# Antibody variants against a DUF370 domain-containing protein

The target is a DUF370 domain-containing protein from Bacillaceae.

Target sequence: MYVHAGEDMMIRSNEIIAILERETVEYSQEIQKFLQHKEDLIINLSNGDFKSLIITQPHIYFSPIASSTLKKRLLDMKDHELMI

Starting antibody Fv, with VH and VL each numbered sequentially: VH: QLQLQESGPGLVKPSETLTLTCTVSGGSISSSRDYWVWIRQPPGKGLEWIGHIYDNGTAFYNPSLKSRVTVSVDTSKNQFSLKLNSVAATDTALYYCARVEIEELGVYSAIWGQGTLVTVSS VL: QSALTQPASVSGSPGQSITISCTGTSSGVRRFFYVSWYQQHPGKAPELMIYKDSNRPSGVSDRFSGSKSGNTASLTISGLQAEDEADYYCSSLRGFWKLVFGGGTKLTVL

The two are predicted to dock like this:
């Protein structure tokens, strides 16, 4: 199952480790240091409209889609899987 | 109202350490959104980010300078500082400090000091 | 060295409009966040003219406007005046921790 994360990028839902709000990243120097260490794994899908950080294995995505929207999409996909 | 002023030596010998201090007045070093920034400009050349620091002491550096640079903050003195080791003639530049406010990962506001010229010469 | 490319110089006559470009990496997915523009007169510190692509700080003339399309940001100065003769730098954050400046553009008013 895949979730749309911005641009033409689709991310496998089972590879998603965490979804963080932009504000969490903006105010956490610990997260910024983590991102600095993972710089080569960062894929920026935004154009100044960054709203969420999607952490996967192995990539980290800067997404223009709000974290609440991405989380809702993931919940809707899990409900669909359980019904099948 | 917020003002920044650089201070330090105008002349430094090659291989020595450059130390500059930025004194902040009309405001305080207290917000986790603010970057306290060092930037330099070699004569006749463009602006180069050196590094920046947050009020809690967490710092980020230009990779090209990382091995030689340290930025520090002293909130009790309302100051932040630059230390650049092993200087060479290519470190001759006008050095600025600045406070840069970030919102939504973009600069929202920027206040610069007047700059201080540092010459590296024997 | 800089990931933000600007022309080295531009020129215009008084009353004209001119545009200064700032182009980031064009290797697929967009690579930089919001762009800001600084004006620097000789012997003076840079001054923020445009932030978050298109916003003007209080006190900046509405002759200055910014835009961004794709990987290219633009600063436009309308009604060009002699006092607009200066160096102009675009800037952006890259990855939260890198403050990047373009190489700068010298504007000459003829």
């Amino acid at each position: 199952m895949y979730v749309h994360a911005g641009e033409d990028m689709m991310i496998r839902s089972n590879e998603i480790i965490a979804i963080l709000e932009r504000e969490t990243v903006e105010y956490s120097q610990e997260i910024q240091k983590f991102l600095q260490h993972k710089e080569d794994l960062i894929i920026n899908l935004s154009n100044g409209d960054f709203k969420s950080l999607i952490i996967t294995q192995p990539h980290i995505y800067f997404s223009p889609i709000a974290s609440s929207t991405l989380k809702k999409r993931l919940l809707d996909m899990k409900d669909h899987e359980l019904m099948i | 109202q917020l003002q920044l002023q650089e201070s330090g030596p105008g002349l430094v010998k090659p291989s020595e350490t450059l130390t500059l201090t930025c004194t902040v007045s009309g405001g305080s070093i207290s917000s986790s959104r603010d970057y306290w920034v060092w930037i330099r400009q070699p004569p006749g050349k463009g602006l180069e980010w050196i590094g920046h620091i947050y009020d809690n002491g967490t710092a980020f550096y230009n990779p090209s300078l990382k091995s030689r640079v340290t930025v520090s903050v002293d909130t009790s003195k309302n100051q932040f500082s630059l230390k650049l080791n092993s200087v060479a003639a290519t470190d001759t530049a006008l050095y600025y400090c600045a406070r840069v406010e970030i919102e939504e990962l973009g600069v929202y506001s920027a206040i610069w000091g007047q700059g201080t010229l540092v010459t590296v010469s024997s | 060295q800089s990931a933000l490319t600007q022309p080295a110089s531009v020129s215009g006559s008084p009353g004209q409009s001119i545009t200064i470009s700032c182009t980031g990496t064009s290797s697929g997915v967009r690579r930089f966040f919001y762009v800001s523009w600084y004006q620097q007169h000789p012997g003076k510190a840079p001054e923020l003219m445009i932030y978050k692509d298109s916003n003007r700080p209080s006190g900046v003339s509405d002759r200055f406007s910014g835009s961004k399309s794709g990987n290219t940001a633009s600063l436009t100065i309308s009604g060009l005046q002699a006092e607009d003769e200066a160096d102009y730098y675009c800037s952006s954050l890259r990855g939260f921790w890198k403050l990047v400046f373009g190489g700068g553009t010298k504007l000459t008013v003829l």

All structures, and all judgments of whether a change strengthens, weakens or preserves binding, are computed rather than measured.

## 1. VH Glu103 to Ser, VL Tyr34 to Ser

VH Glu103 only grazes target Glu26, while VL Tyr34 rests on target Gly48 and hydrogen-bonds to its backbone. With serine at both positions, predicted binding weakens sharply, and the starting design remains the current lead. No reliable pose emerges. Losing the tyrosine contact is a plausible cause, but the changes cannot be separated.

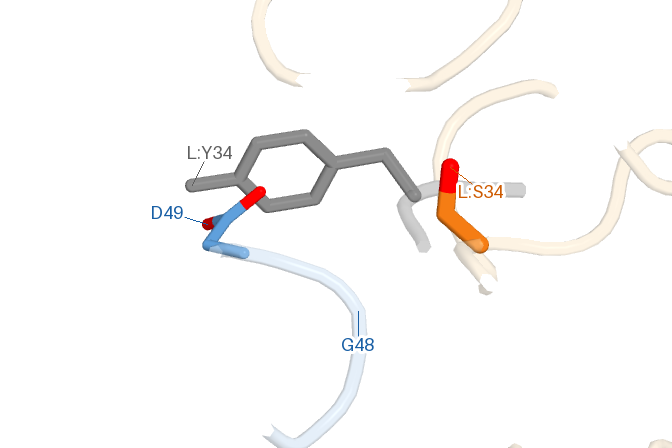
VL Tyr34 to Ser near target Gly48 and Asp49, with the old side chain gray, the new one orange and target residues blue. In every panel, a dashed line is a polar contact in that particular model; the discussion ignores those that don't recur across predictions.

## 2. VL Phe96 to Tyr

In CDR-L3, VL Phe96 lies against target Val25, Gln32, Leu35, Phe50 and Phe62. Swapping in tyrosine is predicted to give a stronger binder, which becomes the current lead. The new ring contacts target Val25, Glu26 and Gln32. Its hydroxyl may suit the polar rim of this otherwise hydrophobic patch.

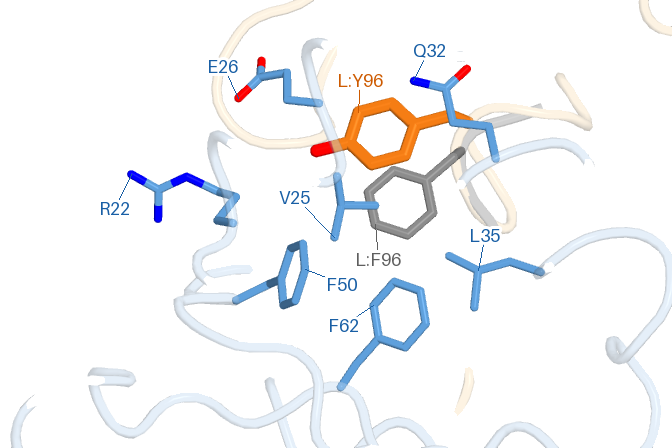
VL Phe96 to Tyr among target Val25, Glu26, Gln32 and Phe50.

## 3. VL Tyr96 to Val

VL Tyr96 touches target Val25, Glu26 and Gln32. Carrying valine, the antibody is expected to bind far worse than the current lead. Valine reaches target Val25, Gln32, Leu35 and Phe62, but other contacts lapse, including the salt bridge from VH Arg33 to target Glu26. A short, branched side chain probably supports the surrounding interface less well than a ring.

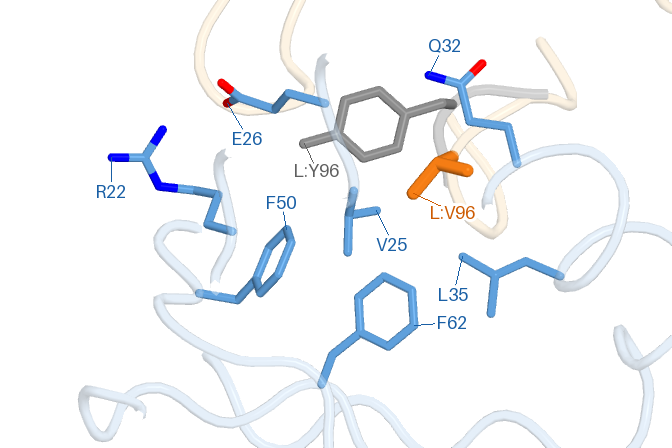
VL Tyr96 to Val among target Val25, Gln32, Leu35 and Phe62.

## 4. VH Glu104 to Phe, VL Tyr96 to Phe

In CDR-H3, VH Glu104 forms a salt bridge with target Arg22 and a backbone hydrogen bond to Glu26. VL Tyr96 meets target Val25, Glu26 and Gln32. With phenylalanine at both, modelled binding falls steeply. No dependable pose results, so a role for the lost charge pair is only an inference.

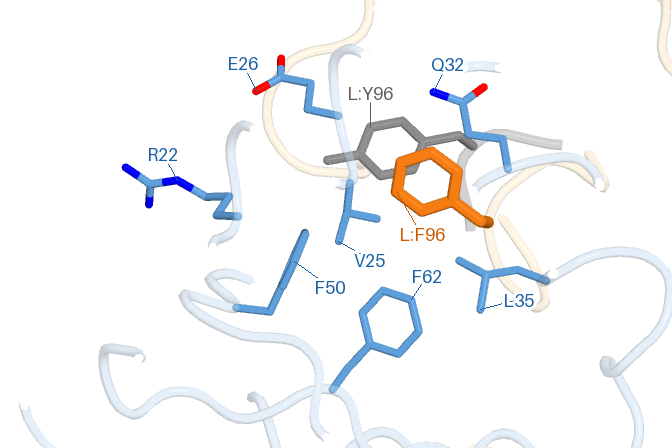
VL Tyr96 to Phe near target Arg22, Val25, Glu26 and Gln32.

## 5. VH Glu104 to Arg

Here VH Glu104, the partner of target Arg22, changes alone. Swapping in arginine is predicted to leave a much weaker binder. It pairs with target Asp49 but puts positive charge beside Arg22, while VL Tyr34 and VL Trp97 lose contacts. Repulsion likely outweighs the new salt bridge.

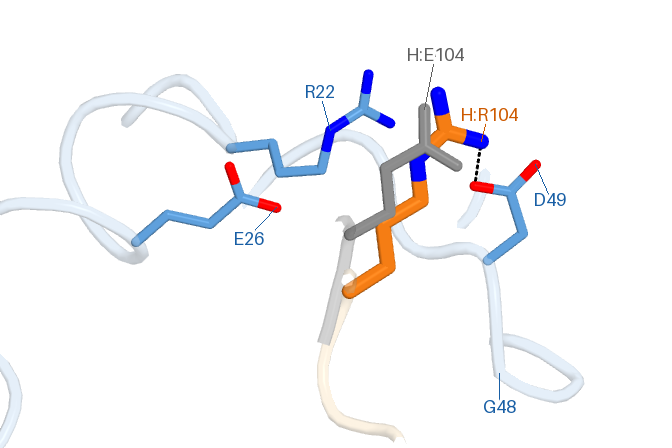
VH Glu104 to Arg near target Arg22, Glu26 and Asp49.

## 6. VL Arg94 to Ala

VL Arg94 makes only marginal contact with target Glu39. Carrying alanine, the antibody has far poorer computed binding than the current lead. Alanine makes no lasting contact, VH Arg33 loses its bridge to target Glu26, and VH Phe60 leaves target Gln36. Direct contact explains little here, though the arginine may help shape the binding loops.

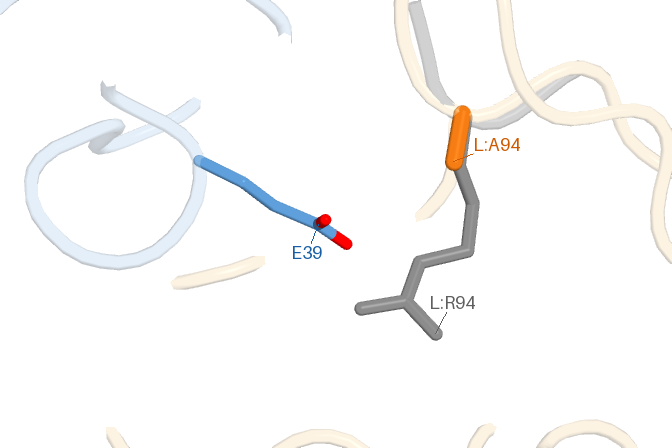
VL Arg94 to Ala near target Glu39.

## 7. VH Asn56 to Ser, VL Phe33 to Gly

VH Asn56, in CDR-H2, hydrogen-bonds to target Gln29, and VL Phe33, in CDR-L1, covers target Asn44 and Phe62. With serine and glycine, predicted binding improves, and both changes enter the current lead.

Serine keeps the hydrogen bond, while glycine scarcely meets the target. VH Leu105 gains packing and a backbone-to-backbone hydrogen bond with target Gly48, as VL Tyr34 gives up its bond there and settles against target Asp49. Removing the ring may let CDR-H3 approach more closely, though neither change is tested alone.

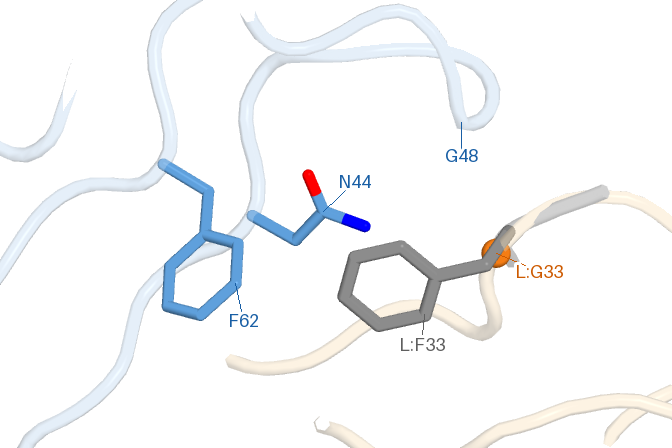
VL Phe33 to Gly near target Asn44, Gly48 and Phe62.

## 8. VH Ser56 to Asp, VL Tyr96 to Phe

VH Ser56 hydrogen-bonds to target Gln29, and VL Tyr96 now sits against target Val25, Gln32 and Phe50. Swapping in aspartate and phenylalanine is expected to give a weaker binder. Phenylalanine still packs broadly, but aspartate loses the Gln29 bond, and VL Trp97 loses one to target Glu39. Variant 2 suggests that the missing tyrosine hydroxyl contributes.

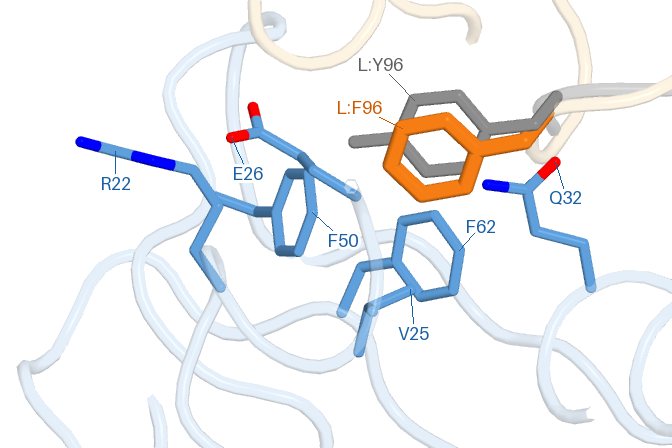
VL Tyr96 to Phe among target Val25, Gln32, Phe50 and Phe62.

## 9. VL Arg31 to Thr, VL Trp97 to Ile

VL Arg31 makes a salt bridge with target Glu7 and a backbone hydrogen bond to Asn44. VL Trp97 spans target Leu35, Gln36, Glu39 and Ile42, hydrogen-bonding to Glu39. Carrying threonine and isoleucine, the antibody is predicted to bind much like the current lead, which is retained. Threonine hardly engages, but isoleucine still covers target Leu35, Gln36 and Glu39. New packing by VL Arg94 and VL Tyr96 may compensate.

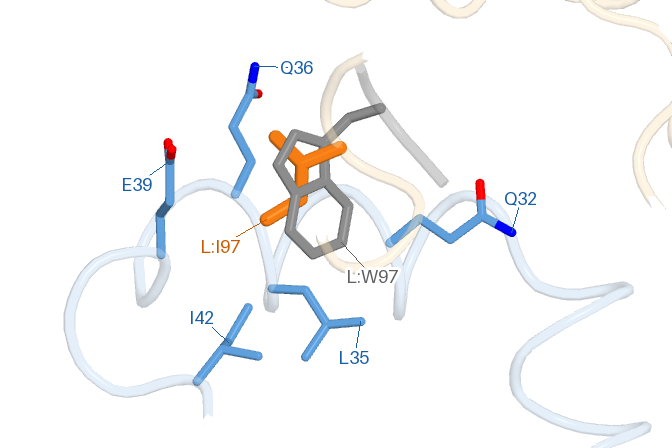
VL Trp97 to Ile beside target Leu35, Gln36, Glu39 and Ile42.

## 10. VH Tyr54 to Glu, VL Lys98 to Leu

VH Tyr54 leans on target Gln29 and hydrogen-bonds to Gln32, while VL Lys98 pairs with target Glu39. With glutamate and leucine, computed binding weakens. Neither preserves those interactions, and VH Ala59 and VH Phe60 release target Lys33. A looser hold on the target's helical face is the likely cost, and either change could be responsible.

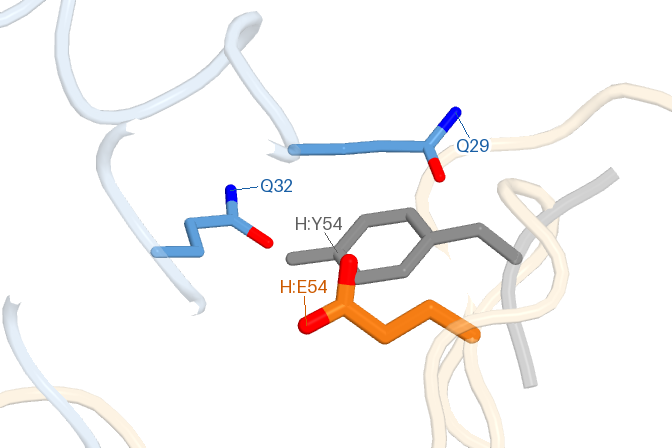
VH Tyr54 to Glu near target Gln29 and Gln32.

## 11. VL Val29 to Phe, VL Gly33 to Asn

VL Val29 brushes the target strand from Ile42 to Asn44, and VL Gly33 skims target Asn44, Asn47 and Gly48. Swapping in phenylalanine and asparagine gives a predicted binder of about equal strength, and neither is kept. Phenylalanine meets target Ile43 and bonds backbone to backbone with Asn44, while asparagine hydrogen-bonds to Asn44 and touches Gly48. These added contacts bring no evident benefit.

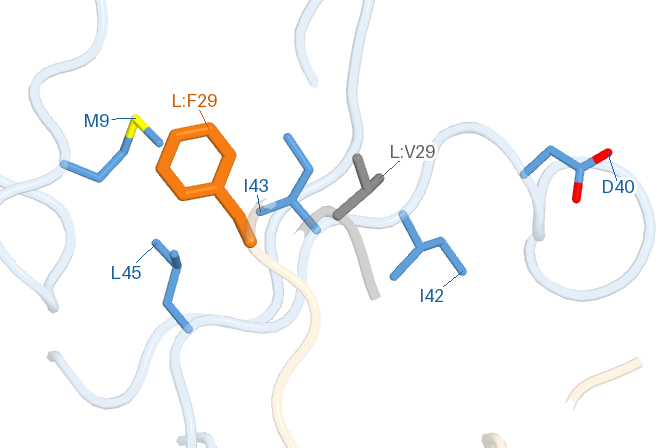
VL Val29 to Phe near target Met9, Ile42, Ile43 and Leu45.

## 12. VL Gly33 to Asn, VL Tyr34 to Arg

VL Gly33 has only glancing contacts, whereas VL Tyr34 lies along the target loop from Asn47 to Asp49. Carrying asparagine and arginine, the antibody is modelled to bind far worse than the current lead. Asparagine bonds to target Asn44 and arginine pairs with Asp49, but VH Leu105 loses target Gly48. Since variant 11 tolerates the asparagine, albeit with another partner, suspicion falls on replacing the tyrosine.

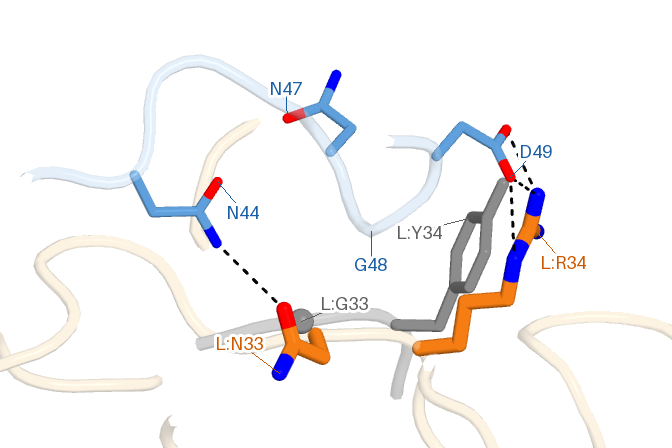
VL Tyr34 to Arg and VL Gly33 to Asn near target Asn44, Asn47, Gly48 and Asp49.

## 13. VL Val29 to Tyr, VL Lys98 to Arg

VL Val29 lightly touches target Ile42 to Asn44, and VL Lys98 forms a salt bridge with target Glu39. With tyrosine and arginine, predicted binding drops sharply. The bridge survives and tyrosine contacts target Ile42 and Ile43, yet VH Leu105 loses target Gly48 and VH Phe60 loses target Gln36. The added bulk may shift how the antibody sits.

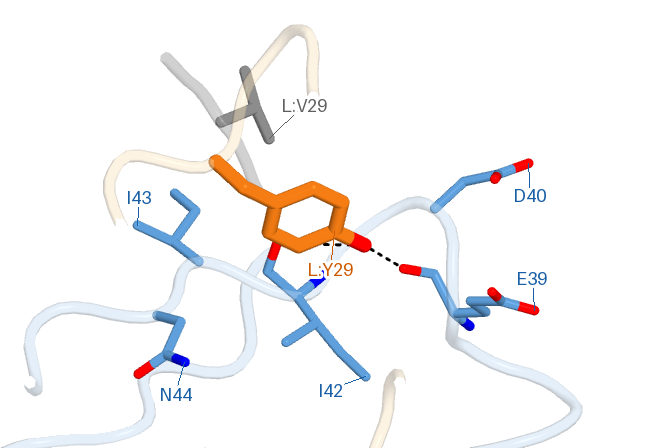
VL Val29 to Tyr beside target Ile42, Ile43 and Asn44.

## 14. VL Trp97 to Leu

VL Trp97 covers target Leu35, Gln36, Glu39 and Ile42. Swapping in leucine is expected to leave a much weaker binder. Leucine retains only Leu35 and Gln36, whereas isoleucine in variant 9 also reaches Glu39. Side-chain shape or loop arrangement may matter more than size, but the contacts do not clearly explain so large a loss.

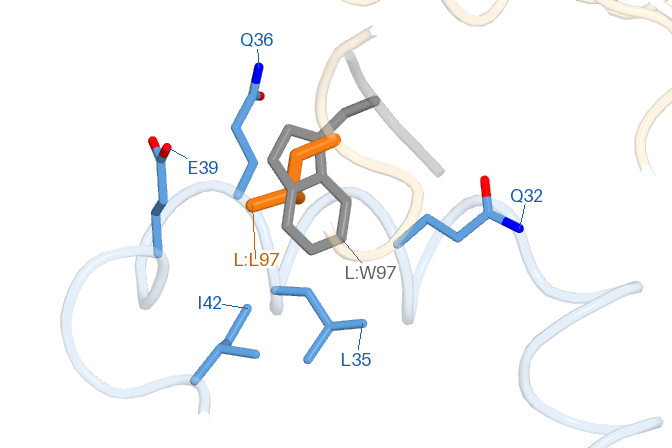
VL Trp97 to Leu beside target Leu35, Gln36, Glu39 and Ile42.

## 15. VH Leu105 to Thr, VL Phe32 to Leu

VH Leu105 packs against target Gly48, Phe50 and Phe62, with a backbone bond to Gly48. VL Phe32 just reaches target Asn44. Carrying threonine and leucine, the antibody is predicted to bind worse than the current lead. VL Leu32 stays peripheral, while VH Thr105 hydrogen-bonds to the Gly48 backbone but packs only against Phe50. A smaller, polar residue probably suits this aromatic patch less well, though its effect is not isolated.

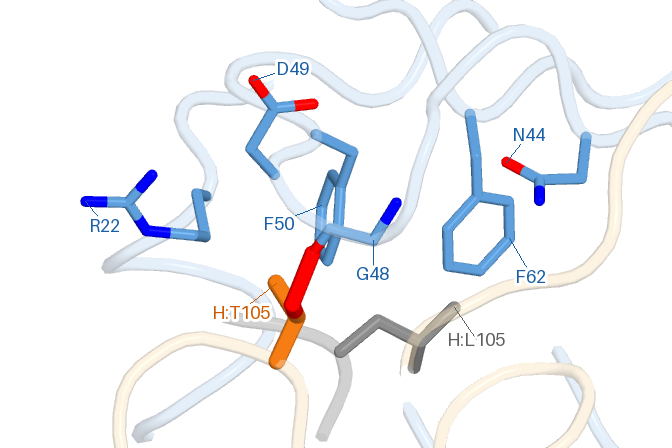
VH Leu105 to Thr among target Gly48, Phe50 and Phe62.

## 16. VH Glu104 to Tyr, VL Tyr96 to Phe

VH Glu104 pairs with target Arg22 and also contacts Asp49 and Glu26. VL Tyr96 meets target Val25, Gln32 and Phe50. With tyrosine and phenylalanine, modelled binding weakens. Both rings preserve the packing, but the salt bridge and the VL Tyr96 hydroxyl are gone. Variants 2 and 5 suggest that each loss could matter.

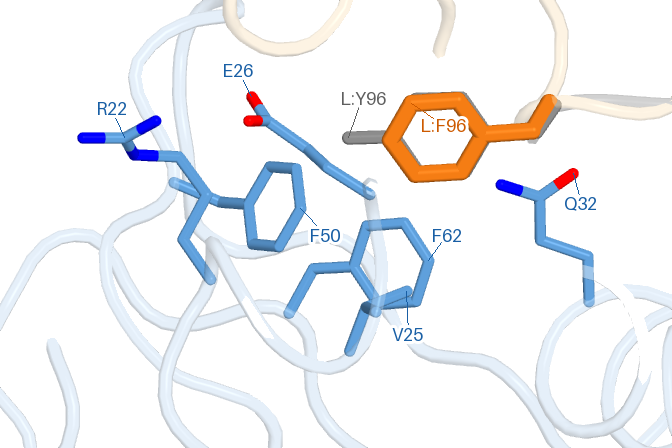
VL Tyr96 to Phe near target Val25, Glu26, Gln32 and Phe50.

## 17. VH Tyr35 to Arg, VL Phe32 to Thr

VH Tyr35, in CDR-H1, has no persistent target contact, and VL Phe32 grazes target Asn44. Swapping in arginine and threonine is predicted to give a stronger binder, which becomes the current lead. Both new residues touch the target only lightly. However, VH Leu105 and VL Arg31 gain contacts with target Asn44, and VL Tyr96 gains target Phe62, while some contacts to target Glu26, Gln36 and Glu39 lapse. The benefit seems indirect and cannot be assigned to either change.

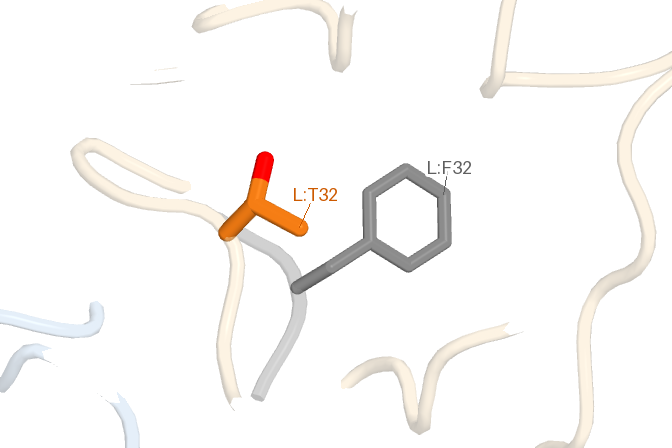
VL Phe32 to Thr, with no target residue near enough to be drawn.

## 18. VL Arg30 to Lys, VL Trp97 to Ser

VL Arg30 rests on target Ile43, and VL Trp97 on target Leu35, Gln36 and Glu39. Carrying lysine and serine, the antibody is expected to bind about as well as the current lead, which stands. Both make only faint contact, and VL Lys98 loses its salt bridge. New contacts from VH Phe60 and VH Tyr61 to target Gln36, and from VH Glu104 to target Glu26, may offset these losses.

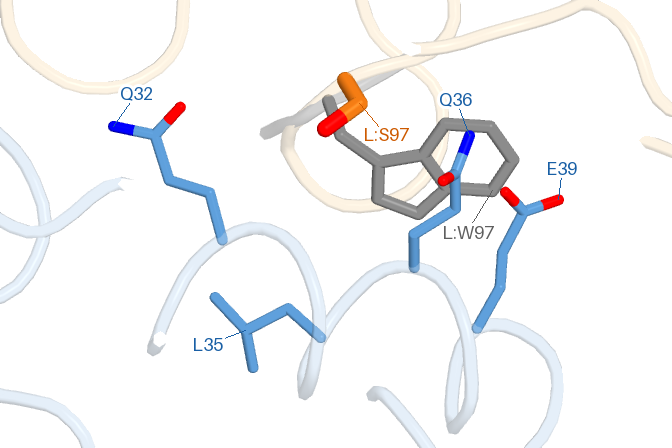
VL Trp97 to Ser near target Gln32, Leu35, Gln36 and Glu39.

## The final design and what the predictions favor

The best design is variant 17, predicted to bind far better than the start. It carries VH Tyr35 to Arg, VH Asn56 to Ser, VL Phe32 to Thr, VL Phe33 to Gly and VL Phe96 to Tyr.

Final sequence: VH: QLQLQESGPGLVKPSETLTLTCTVSGGSISSSRDRWVWIRQPPGKGLEWIGHIYDSGTAFYNPSLKSRVTVSVDTSKNQFSLKLNSVAATDTALYYCARVEIEELGVYSAIWGQGTLVTVSS VL: QSALTQPASVSGSPGQSITISCTGTSSGVRRTGYVSWYQQHPGKAPELMIYKDSNRPSGVSDRFSGSKSGNTASLTISGLQAEDEADYYCSSLRGYWKLVFGGGTKLTVL

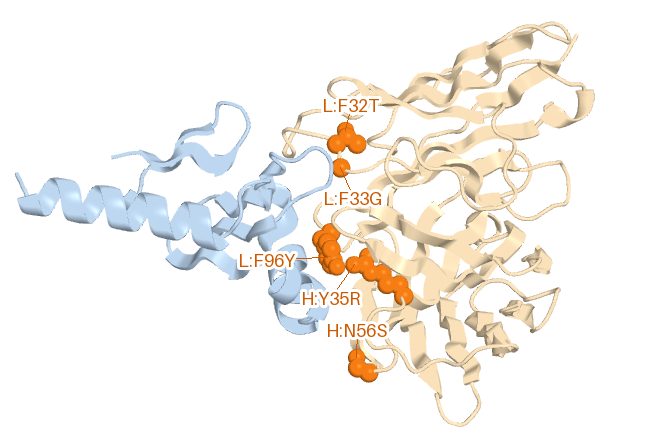
The final complex, with the target pale blue, the antibody pale orange and side chains that differ from the start as orange spheres.

The predictions favor tyrosine at VL 96 and leucine at VH 105 over the hydrophobic patch around target Val25, Phe50 and Phe62, with glutamate at VH 104 facing target Arg22. Paired changes suggest keeping VL Tyr34 against the target's Gly48 loop, and the neutral hydrogen-bonding residues VH Tyr54 and VH Ser56 against target Gln32 and Gln29. Small residues at VL 32 and VL 33 are favored alongside VH Arg35 and VH Ser56, respectively. VL Arg94 is worth keeping despite its scant contact.

The predictions argue against positive charge at VH 104, valine at VL 96, and changes that pull VH Leu105 from target Gly48. Near target Glu39, VL Trp97 and VL Lys98 are the safer choices, although their contacts are not indispensable: isoleucine and serine at VL 97 are tolerated in combination with other changes, while leucine alone is not. Extra contacts at the edge bring no assured gain in predicted binding, and should be weighed against what they displace.